The target is an SOS response-associated peptidase from Chitinibacteraceae.

Target sequence: MIVHGRQGRQAVVANYGFLPKAKLPQGARYSTMNARAETIGQLKSYQGAWQRSQLCLVPMKGFFEPCYESGKAVRHQISLANNAPFAVAGLWRAWEEENGLRSYSFTQITINADEHPLMKRMHKPDDEKRNLVIIPEANYDAWLSCKSMELARTFLKNYQAELMKVEAQSLQKTHSNLLQQKSLF

Starting minibinder: MEVSETEKIEMTMEELVALLNKALKKMFPDVKAPVPEEWKGKRVRVNLKKLINVLENGEAPITYEPVDEQ

The two are predicted to dock like this:
């Protein structure tokens, strides 16, 4: 994850999932890999970090969602149309581990995407649609250094669908690549 | 070859940080994660398939665990 450091942007090694598995009740079925923007300020898991403005950026080249347009779940990659890397809005916290070790965890902030032309295609037709929050590069430092919860919420918008793309992911990538090469000859 | 969804690999924290910084440099060339001082020489366990996805495909989220014998 990337956070605001005193000397600018700082990269930190951190665990995906806001609550470590060891901190969950045994048999817990809820996930803290994603935090809904609508409730992030009220839920006990997130409210402290949110009130302290513990914001981060999560760099990636793409993320994955199931698409059911074919009648079954097909993993799709969501990425920028230009294939550039990007970063999504996150929330982080610190943990004191056993033996005095300190670790960090993060979650990815989600927003409603029922009206987003690309992301509304993901998941089952009757499911609420969600999106990650892609932060434009021009806004990285403003997001990371934001100390107002009211102002922070103004960053939590769906990215322009025209700048994004969705591609079905093949489970047989190596075989598909060989077939594509043979078809060119 | 297909890797099991549950297969894990052990390495030092230094090795993990080096791999993640190599992937990060492709995306954010001006930032680098330090090895946390308290983790130096410590071993971690990481999901192998997720680590490969970060390194090859730019998938961001991974989870690592401390090795219990420390």
């Amino acid at each position: 994850m990337i956070v605001h450091g005193r000397q600018g942007r700082q990269a930190v090694v951190a665990n995906y999932g806001f609550l470590p598995k060891a901190k969950l009740p045994q048999g817990a079925r809820y996930s803290t890999m994603n935090a809904r923007a609508e409730t992030i300020g009220q839920l006990k898991s997130y409210q402290g970090a949110w009130q302290r403005s513990q914001l981060c950026l999560v760099p990636m080249k793409g993320f994955f969602e199931p698409c059911y347009e074919s009648g079954k779940a097909v993993r799709h990659q969501i990425s920028l149309a230009n294939n550039a890397p990007f970063a999504v809005a996150g929330l982080w916290r610190a943990w004191e581990e056993e033996n005095g070790l300190r670790s960090y965890s993060f979650t990815q902030i989600t927003i409603n995407a029922d009206e987003h032309p690309l992301m509304k295609r993901m998941h089952k037709p009757d499911d609420e649609k969600r999106n990650l929050v892609i932060i434009p590069e021009a806004n990285y430092d403003a997001w990371l250094s934001c100390k107002s919860m009211e102002l922070a919420r103004t960053f939590l918008k769906n990215y322009q669908a025209e700048l994004m793309k969705v591609e079905a992911q093949s489970l047989q990538k190596t075989h598909s690549n060989l077939l594509q090469q043979k078809s060119l000859f | 070859m297909e890797v099991s969804e549950t297969e894990k690999i052990e390495m030092t924290m230094e090795e993990l940080v080096a791999l993640l910084n190599k992937a990060l440099k492709k995306m954010f060339p001006d930032v680098k994660a330090p090895v946390p001082e308290e983790w130096k020489g410590k071993r971690v366990r990481v999901n192998l398939k997720k680590l490969i996805n970060v390194l090859e495909n730019g998938e961001a989220p991974i989870t690592y665990e401390p090795v219990d014998e420390q």

All structures and outcomes here are computed predictions, not laboratory measurements.

## Round 1: Position 63

The first mutation changes the binder's threonine 63 to asparagine. This strand residue rests against target Asn15 and hydrogen-bonds to the backbone of target Tyr16.

The predicted effect is neutral, so the starting design remains the incumbent, the best design so far. Asn63 keeps the hydrogen bond and leans on target Tyr16 instead of Asn15. Either small polar side chain seems adequate here.

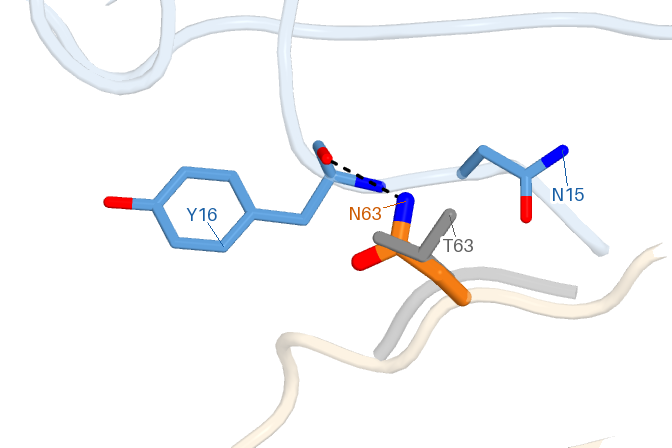
Threonine 63 to asparagine beside target Asn15 and Tyr16, with the old side chain gray, the new one orange and target residues blue. In every panel, a dashed line is a polar contact in that particular model; some don't hold up in repeat predictions, and the text doesn't count them.

## Round 2: Positions 20, 31 and 64

Leucine 20 goes to serine, valine 31 to threonine and tyrosine 64 to methionine. On the target, the helical leucine touches Val13, the loop valine Arg9 and Ala11, and the strand tyrosine Val13 through Asn15.

Predicted affinity is lower, and the incumbent stays. The binder repositions, with Thr31 and Met64 retaining their partners while Ser20 nearly loses target Val13. Reduced hydrophobic coverage may be responsible, though no mutation is isolated.

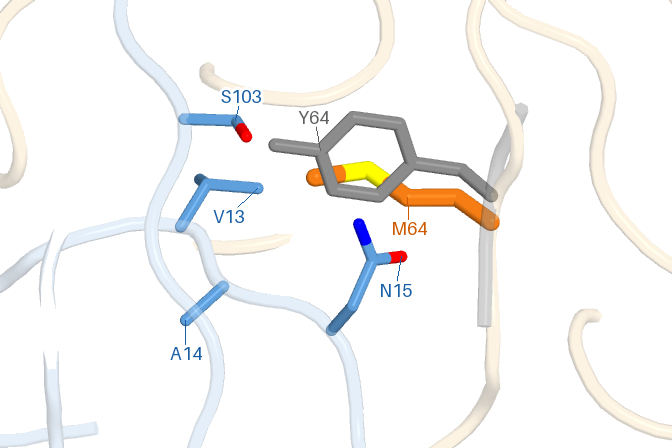
Tyrosine 64 to methionine, with target Val13, Ala14 and Asn15.

## Round 3: Positions 33, 57 and 62

This round changes alanine 33 to tryptophan, asparagine 57 to glutamate and isoleucine 62 to leucine. Ala33 lies against target Ala11 and Val12, Asn57 grazes target Lys61 and Gln77, and Ile62 shares a backbone hydrogen bond with target Tyr16.

By the model, the variant is less likely to bind. Glu57 gains a salt bridge to target Lys173 and Leu62 keeps the backbone bond, but Trp33 exchanges target Val12 for Val13, which binder Val17 loses. The bulky indole may cost more than the salt bridge returns.

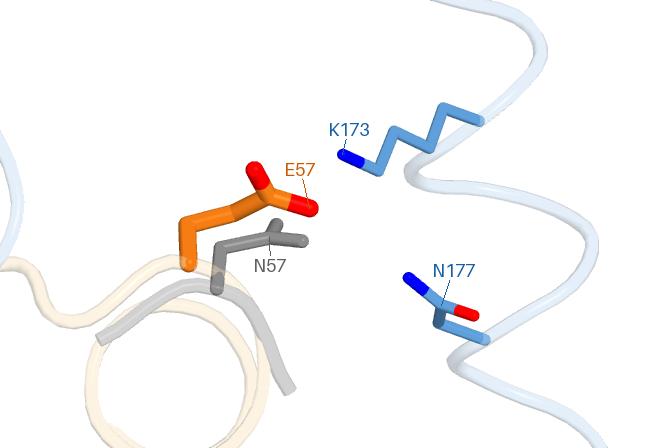
Asparagine 57 to glutamate, with target Lys173 and Asn177.

## Round 4: Position 33

Alanine 33 to leucine, on its own, enlarges the loop residue facing target Ala11 and Val12.

The predicted effect is negative. Leu33 keeps both partners and reaches target Val13, but binder Val17 and Leu20 lose that same residue. A long side chain here probably competes with the binder's first helix for the same surface.

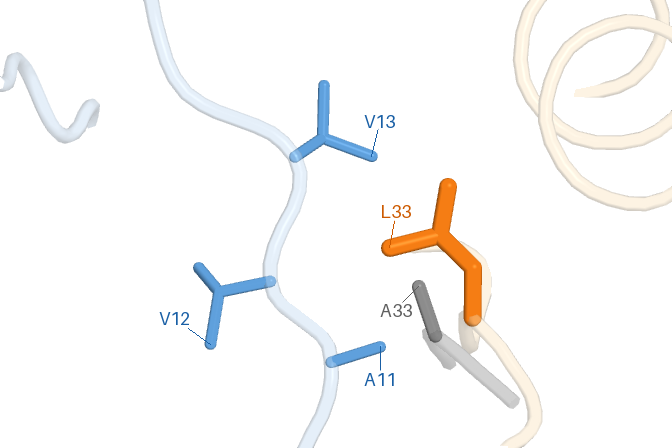
Alanine 33 to leucine, with target Ala11, Val12 and Val13.

## Round 5: Positions 20, 31, 34 and 61

The mutations are leucine 20 to arginine, valine 31 to asparagine, proline 34 to valine and proline 61 to leucine. Leu20 meets target Val13, Val31 covers target Arg9 and Ala11, Pro34 skims that alanine, and Pro61 touches target Tyr16.

Predicted affinity falls. In an altered pose, Leu61 adds target Phe106, while Asn31 leaves its partners for target Ile2. Replacing hydrophobic residues with polar ones could hurt, as could removing prolines that stiffen the loops.

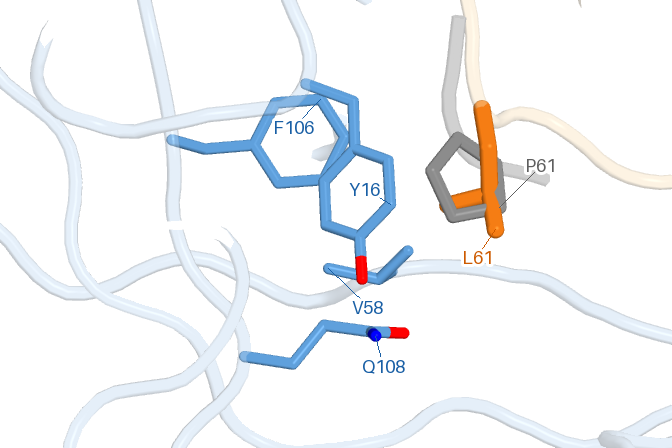
Proline 61 to leucine, with target Tyr16, Val58 and Phe106.

## Round 6: Positions 20, 32, 33 and 62

Here leucine 20 goes to valine, lysine 32 to arginine, alanine 33 to glycine and isoleucine 62 to threonine. Their respective target partners are Val13, Ala11 (faintly), Ala11 with Val12, and the Tyr16 backbone.

Predicted affinity is about the same, and nothing is adopted. Val20 still reaches target Val13, and Arg32 gains a backbone bond to target Ala11, perhaps offsetting what Gly33 gives up. Thr62 preserves the bond to target Tyr16, which uses only main-chain atoms.

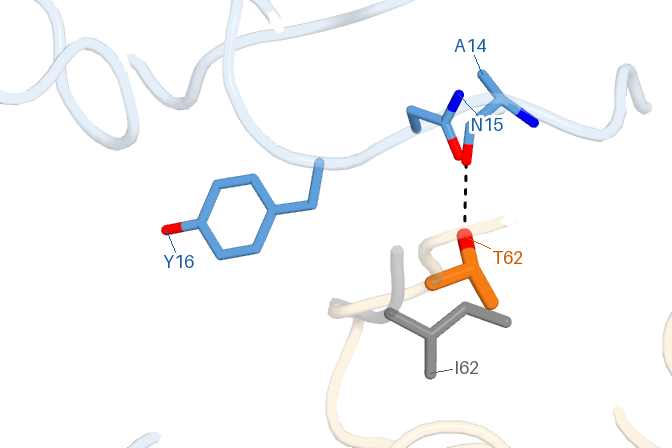
Isoleucine 62 to threonine, with target Ala14, Asn15 and Tyr16.

## Round 7: Positions 27, 33, 59 and 60

This variant combines methionine 27 to asparagine, alanine 33 to asparagine, glutamate 59 to glutamine and alanine 60 to lysine. Met27 covers target Pro59, Met60 and Pro85, and Ala33 meets target Ala11 and Val12. Glu59 touches target Phe64 and forms a salt bridge with target Arg75, while Ala60 skims target Val58 through Met60.

The model makes binding less likely. The binder moves, Asn27 trades much of its nonpolar contact for a hydrogen bond to the target's Phe86 backbone, and Lys60 approaches target Arg75. Lost packing and repulsion between positive charges are both plausible causes.

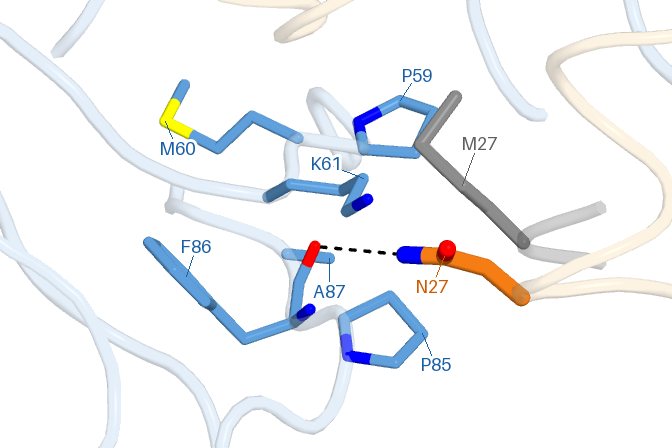
Methionine 27 to asparagine, with target Pro59, Met60, Pro85 and Phe86.

## Round 8: Position 59

Glutamate 59 to asparagine alters only the loop residue that contacts target Phe64 and Arg75.

The predicted effect is neutral, leaving the incumbent in place. As the binder resettles, Asn59 touches target Met60 and hydrogen-bonds to target Gln108. The salt bridge therefore appears replaceable.

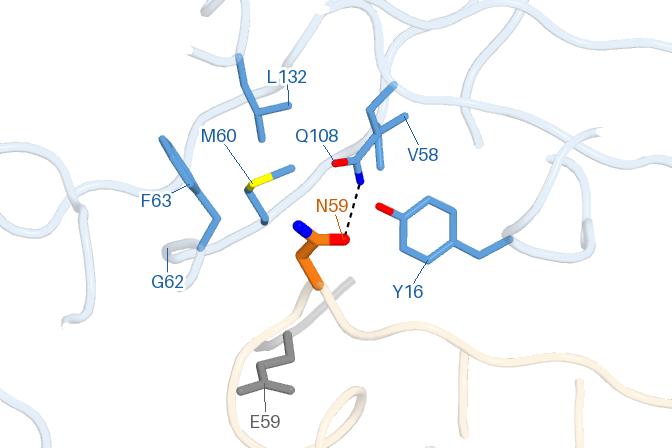
Glutamate 59 to asparagine, with target Met60, Gly62 and Gln108.

## Round 9: Position 60

Alanine 60 to methionine lengthens a loop side chain that only brushes target Val58, Pro59 and Met60.

Predicted affinity is higher, and this variant becomes the incumbent. The new methionine lies against target Pro59, and neighboring binder Pro61 gains target Val58 and Met60. A flexible, nonpolar chain probably fills space that alanine leaves empty. Because it comes alone, this mutation earns the credit.

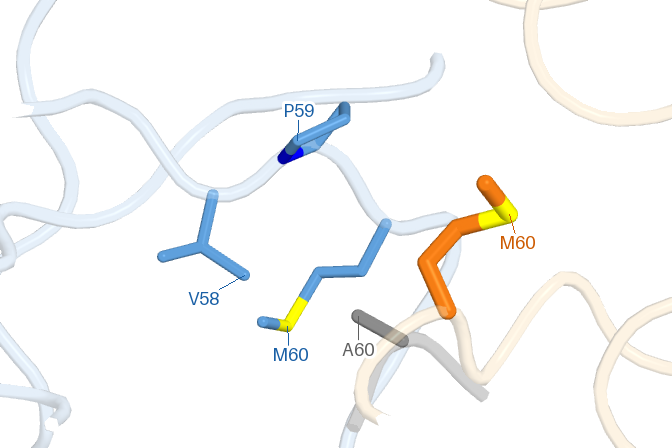
Alanine 60 to methionine, with target Val58, Pro59 and Met60.

## Round 10: Positions 5, 24, 59 and 63

Next come glutamate 5 to aspartate, leucine 24 to valine, glutamate 59 to glutamine and threonine 63 to glutamate. Glu5 has no stable partner, Leu24 meets target Ile2 and Pro59, Glu59 engages target Phe64 and Arg75, and Thr63 bonds to the target's Tyr16 backbone.

The predicted effect is negative. The binder shifts, Val24 falls short of target Pro59, and Glu63 loses the hydrogen bond. Gln59 finds target Met60 and Gly62, apparently too little to compensate.

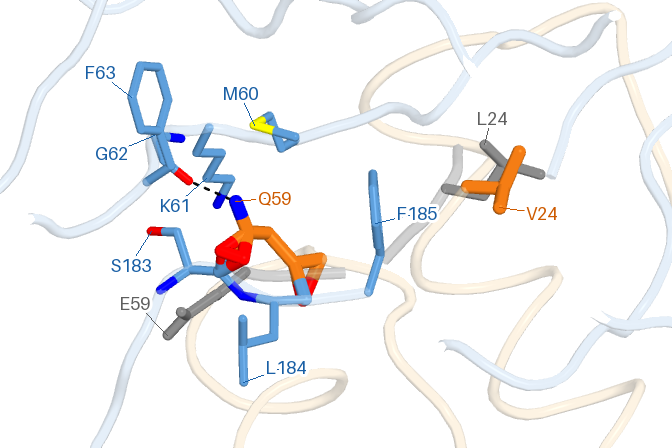
Glutamate 59 to glutamine and leucine 24 to valine, with target Met60, Lys61 and Gly62.

## Round 11: Positions 20, 50 and 53

The helices receive leucine 20 to isoleucine, lysine 50 to alanine and asparagine 53 to arginine. In the incumbent, Leu20 and Asn53 make only glancing contact with target Val13 and Arg75 respectively, and Lys50 has no lasting partner.

Predicted affinity drops. Although Ile20 reaches target Val13, Arg53 brings positive charge close to target Arg75. As in round 7, repulsion is a reasonable suspect.

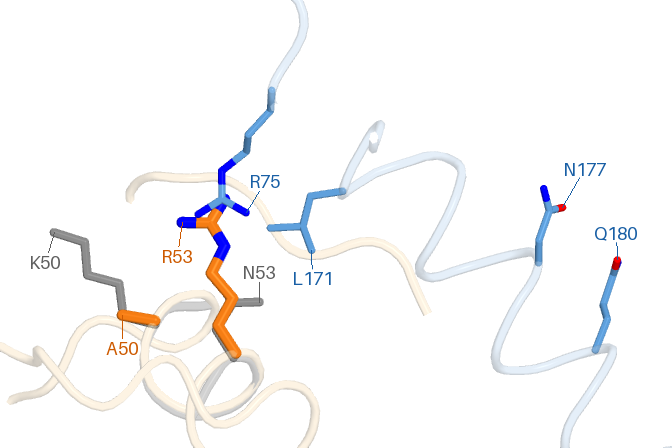
Asparagine 53 to arginine and lysine 50 to alanine, with target Arg75, Leu171 and Asn177.

## Round 12: Positions 61, 62 and 64

Proline 61 goes to tyrosine, isoleucine 62 to tryptophan and tyrosine 64 to leucine. Pro61 nestles among target Tyr16, Val58, Met60 and Phe106, Ile62 pairs with the target's Tyr16 backbone, and Tyr64 contacts target Val13 and Asn15.

This design is less likely to bind, by the model. Tyr61 retains only target Tyr16, Trp62 loses the backbone bond, and Leu64 covers less of target Asn15. The large rings may not fit, pushing the binder into its changed position.

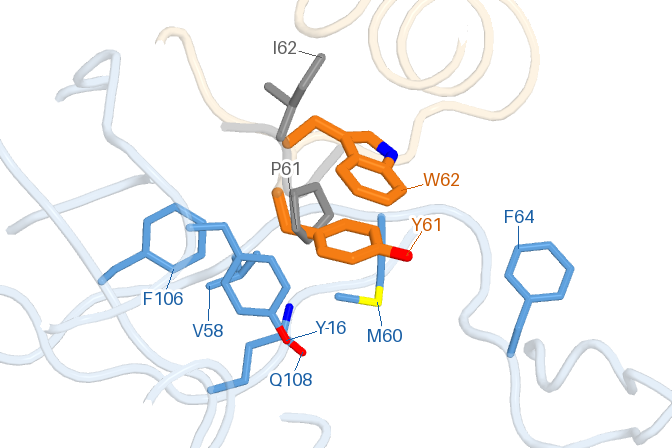
Proline 61 to tyrosine and isoleucine 62 to tryptophan, with target Tyr16, Val58, Met60 and Phe106.

## Round 13: Positions 24, 59, 60 and 64

The changes are leucine 24 to glutamate, glutamate 59 to aspartate, methionine 60 to valine and tyrosine 64 to methionine. Binder Leu24 and Met60 share target Pro59, Glu59 meets target Phe64 and Arg75, and Tyr64 meets target Val13 and Asn15.

Predicted affinity is far lower. In the displaced binder, Glu24 hardly reaches target Pro59, Val60 has no steady partner, and Asp59 lacks the salt bridge. Uncovering the target's nonpolar proline, with an acid placed nearby, likely contributes.

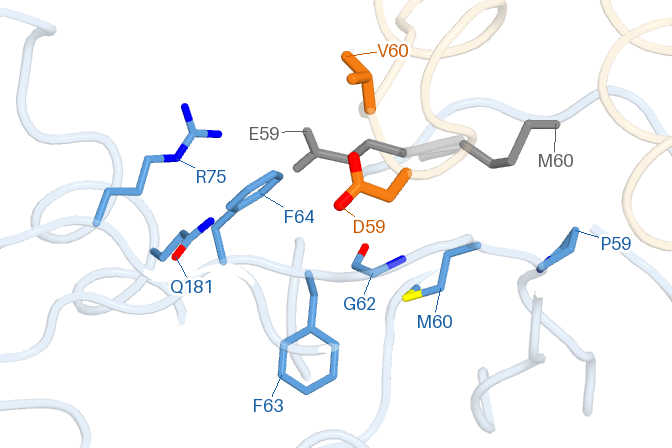
Glutamate 59 to aspartate and methionine 60 to valine, with target Pro59, Phe64 and Arg75.

## Round 14: Positions 26, 42 and 50

This round takes lysine 26 to arginine, lysine 42 to aspartate and lysine 50 to alanine. Lys26 grazes target Pro85, Lys42 grazes target Leu101, and Lys50 makes no consistent contact.

The predicted effect is strongly negative. None of the new residues holds a target contact, the binder moves, and its Met27 loses target Met60 and Lys61. The binder's net charge becomes more negative, but the local contacts do not explain so large a drop.

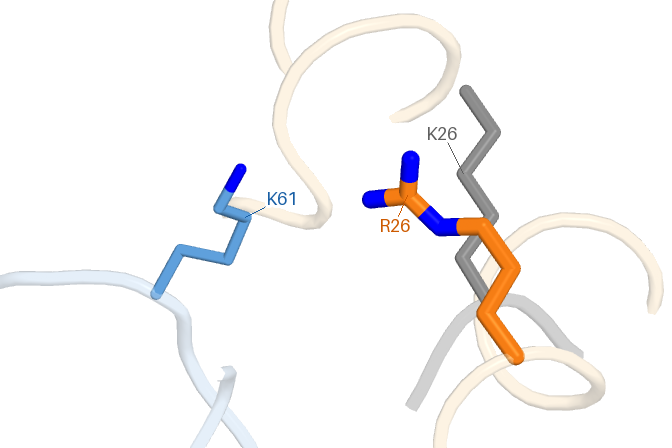
Lysine 26 to arginine, with target Lys61.

## Round 15: Positions 50, 57, 61 and 62

Lysine 50 to arginine accompanies asparagine 57 to histidine, proline 61 to glutamine and isoleucine 62 to valine. Lys50 is unengaged, Asn57 skims target Lys61 and Gln77, Pro61 touches target Tyr16, Val58, Met60 and Phe106, and Ile62 bonds to the target's Tyr16 backbone.

By the model, binding is more likely, and all four mutations join the incumbent. Arg50 lies against target Tyr16, His57 meets target Phe64, Gln61 hydrogen-bonds to target Gln108, and Val62 keeps the backbone bond. Together, these contacts seem to outweigh the loss of other polar links, including the salt bridge to target Arg75.

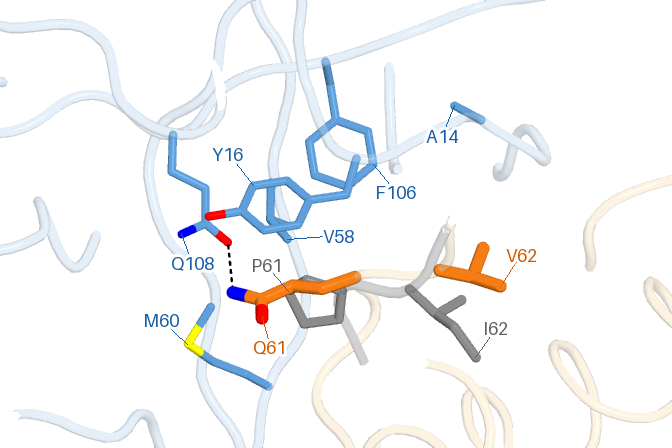
Proline 61 to glutamine and isoleucine 62 to valine, with target Tyr16, Phe106 and Gln108.

## Round 16: Positions 33, 38 and 59

The loops receive alanine 33 to valine, glutamate 38 to glycine and glutamate 59 to isoleucine. Ala33 touches target Ala11 and Val12, Glu38 target Leu101, and Glu59 now only target Phe64.

The predicted effect is positive, making this the incumbent. Ile59 spans target Met60, Gly62 and Phe64, Val33 meets target Ala11 and Val13, and Gly38 largely releases target Leu101. With the salt bridge already gone, a hydrophobic residue plausibly suits position 59 better, although the credit cannot be divided.

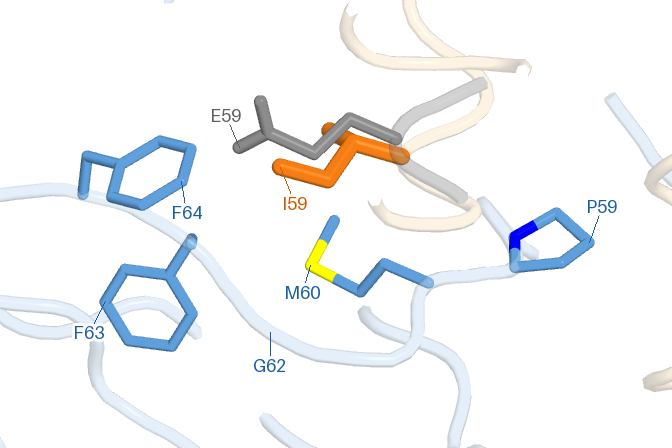
Glutamate 59 to isoleucine, with target Met60, Gly62 and Phe64.

## Round 17: Positions 24, 28, 31 and 64

The mutations are leucine 24 to asparagine, phenylalanine 28 to tryptophan, valine 31 to tyrosine and tyrosine 64 to methionine. Leu24 touches target Pro59, and Phe28 sits among target Ile2, Pro59, Ala87 and Tyr140. Val31 covers target Arg9 and Ala11, and Tyr64 target Val13 and Asn15.

Predicted affinity is lower. Trp28 adds target Pro85 and Met64 keeps its partners, but Asn24 nearly loses target Pro59 and Tyr31 switches to target Ile2. These losses may outweigh the larger ring's reach.

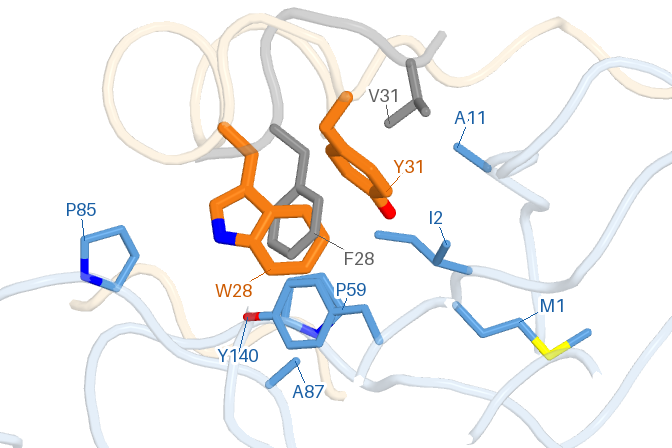
Phenylalanine 28 to tryptophan and valine 31 to tyrosine, with target Ile2, Pro59, Pro85 and Tyr140.

## Round 18: Positions 20, 28 and 34

Leucine 20 goes to tyrosine, phenylalanine 28 to leucine and proline 34 to valine. Leu20 contacts target Val13, Phe28 contacts target Ile2, Pro59, Ala87 and Tyr140, and Pro34 brushes target Ala11 and Val13.

Predicted affinity is essentially unchanged, so the incumbent stands. Leu28 retains only target Ile2, while Tyr20 keeps target Val13 and adds a hydrogen bond to the target's Met1 backbone. Gain and loss may cancel.

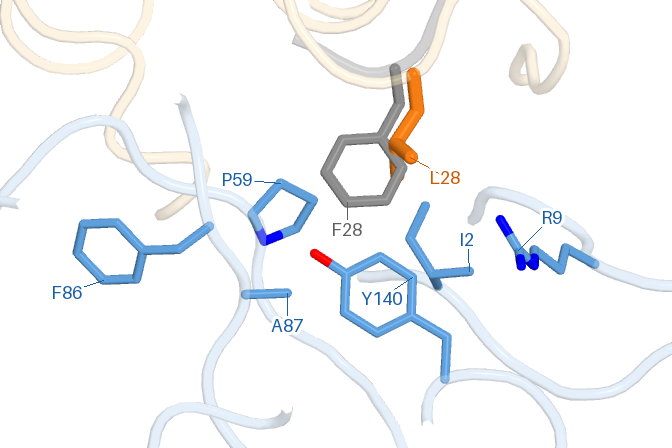
Phenylalanine 28 to leucine, with target Ile2, Pro59, Ala87 and Tyr140.

## What the predictions favor

The best design comes from round 16 and carries the mutations of rounds 9, 15 and 16. Its predicted affinity is far higher than the starting design's, and its interface is modelled with confidence.

Final sequence: MEVSETEKIEMTMEELVALLNKALKKMFPDVKVPVPEGWKGKRVRVNLKRLINVLEHGIMQVTYEPVDEQ

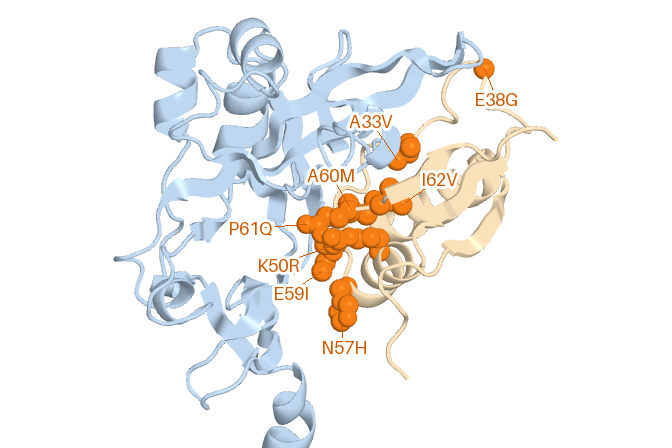
The final complex, with the target pale blue, the binder pale orange and side chains that differ from the start as orange spheres.

The predictions favor hydrophobic coverage around target Pro59, supplied by binder Leu24, Met27, Phe28 and Met60. Methionine at 60 is the only individually demonstrated gain, while leucine at 28 is tolerated in one combination.

Nearby, they favor nonpolar Ile59 and the ring of His57 against target Phe64, Arg50 against target Tyr16, and Gln61 bonding to target Gln108, all on evidence from grouped mutations. Binder positions 62 and 64 supply backbone hydrogen bonds to target Tyr16 and Asn15. Compact Val31 and Val33, together with Leu20, cover the target's Arg9, Ala11 and Val13. Binder Trp39, never varied, holds target Leu101 and Arg102.

The predictions argue against positive charge near target Arg75, leucine or tryptophan at binder position 33, large aromatics at 61 and 62 together, and smaller or polar replacements at 24 and 27. Every variant that replaces binder Val31 or Tyr64 also has lower predicted affinity, though always alongside other mutations, so keeping both is the cautious choice.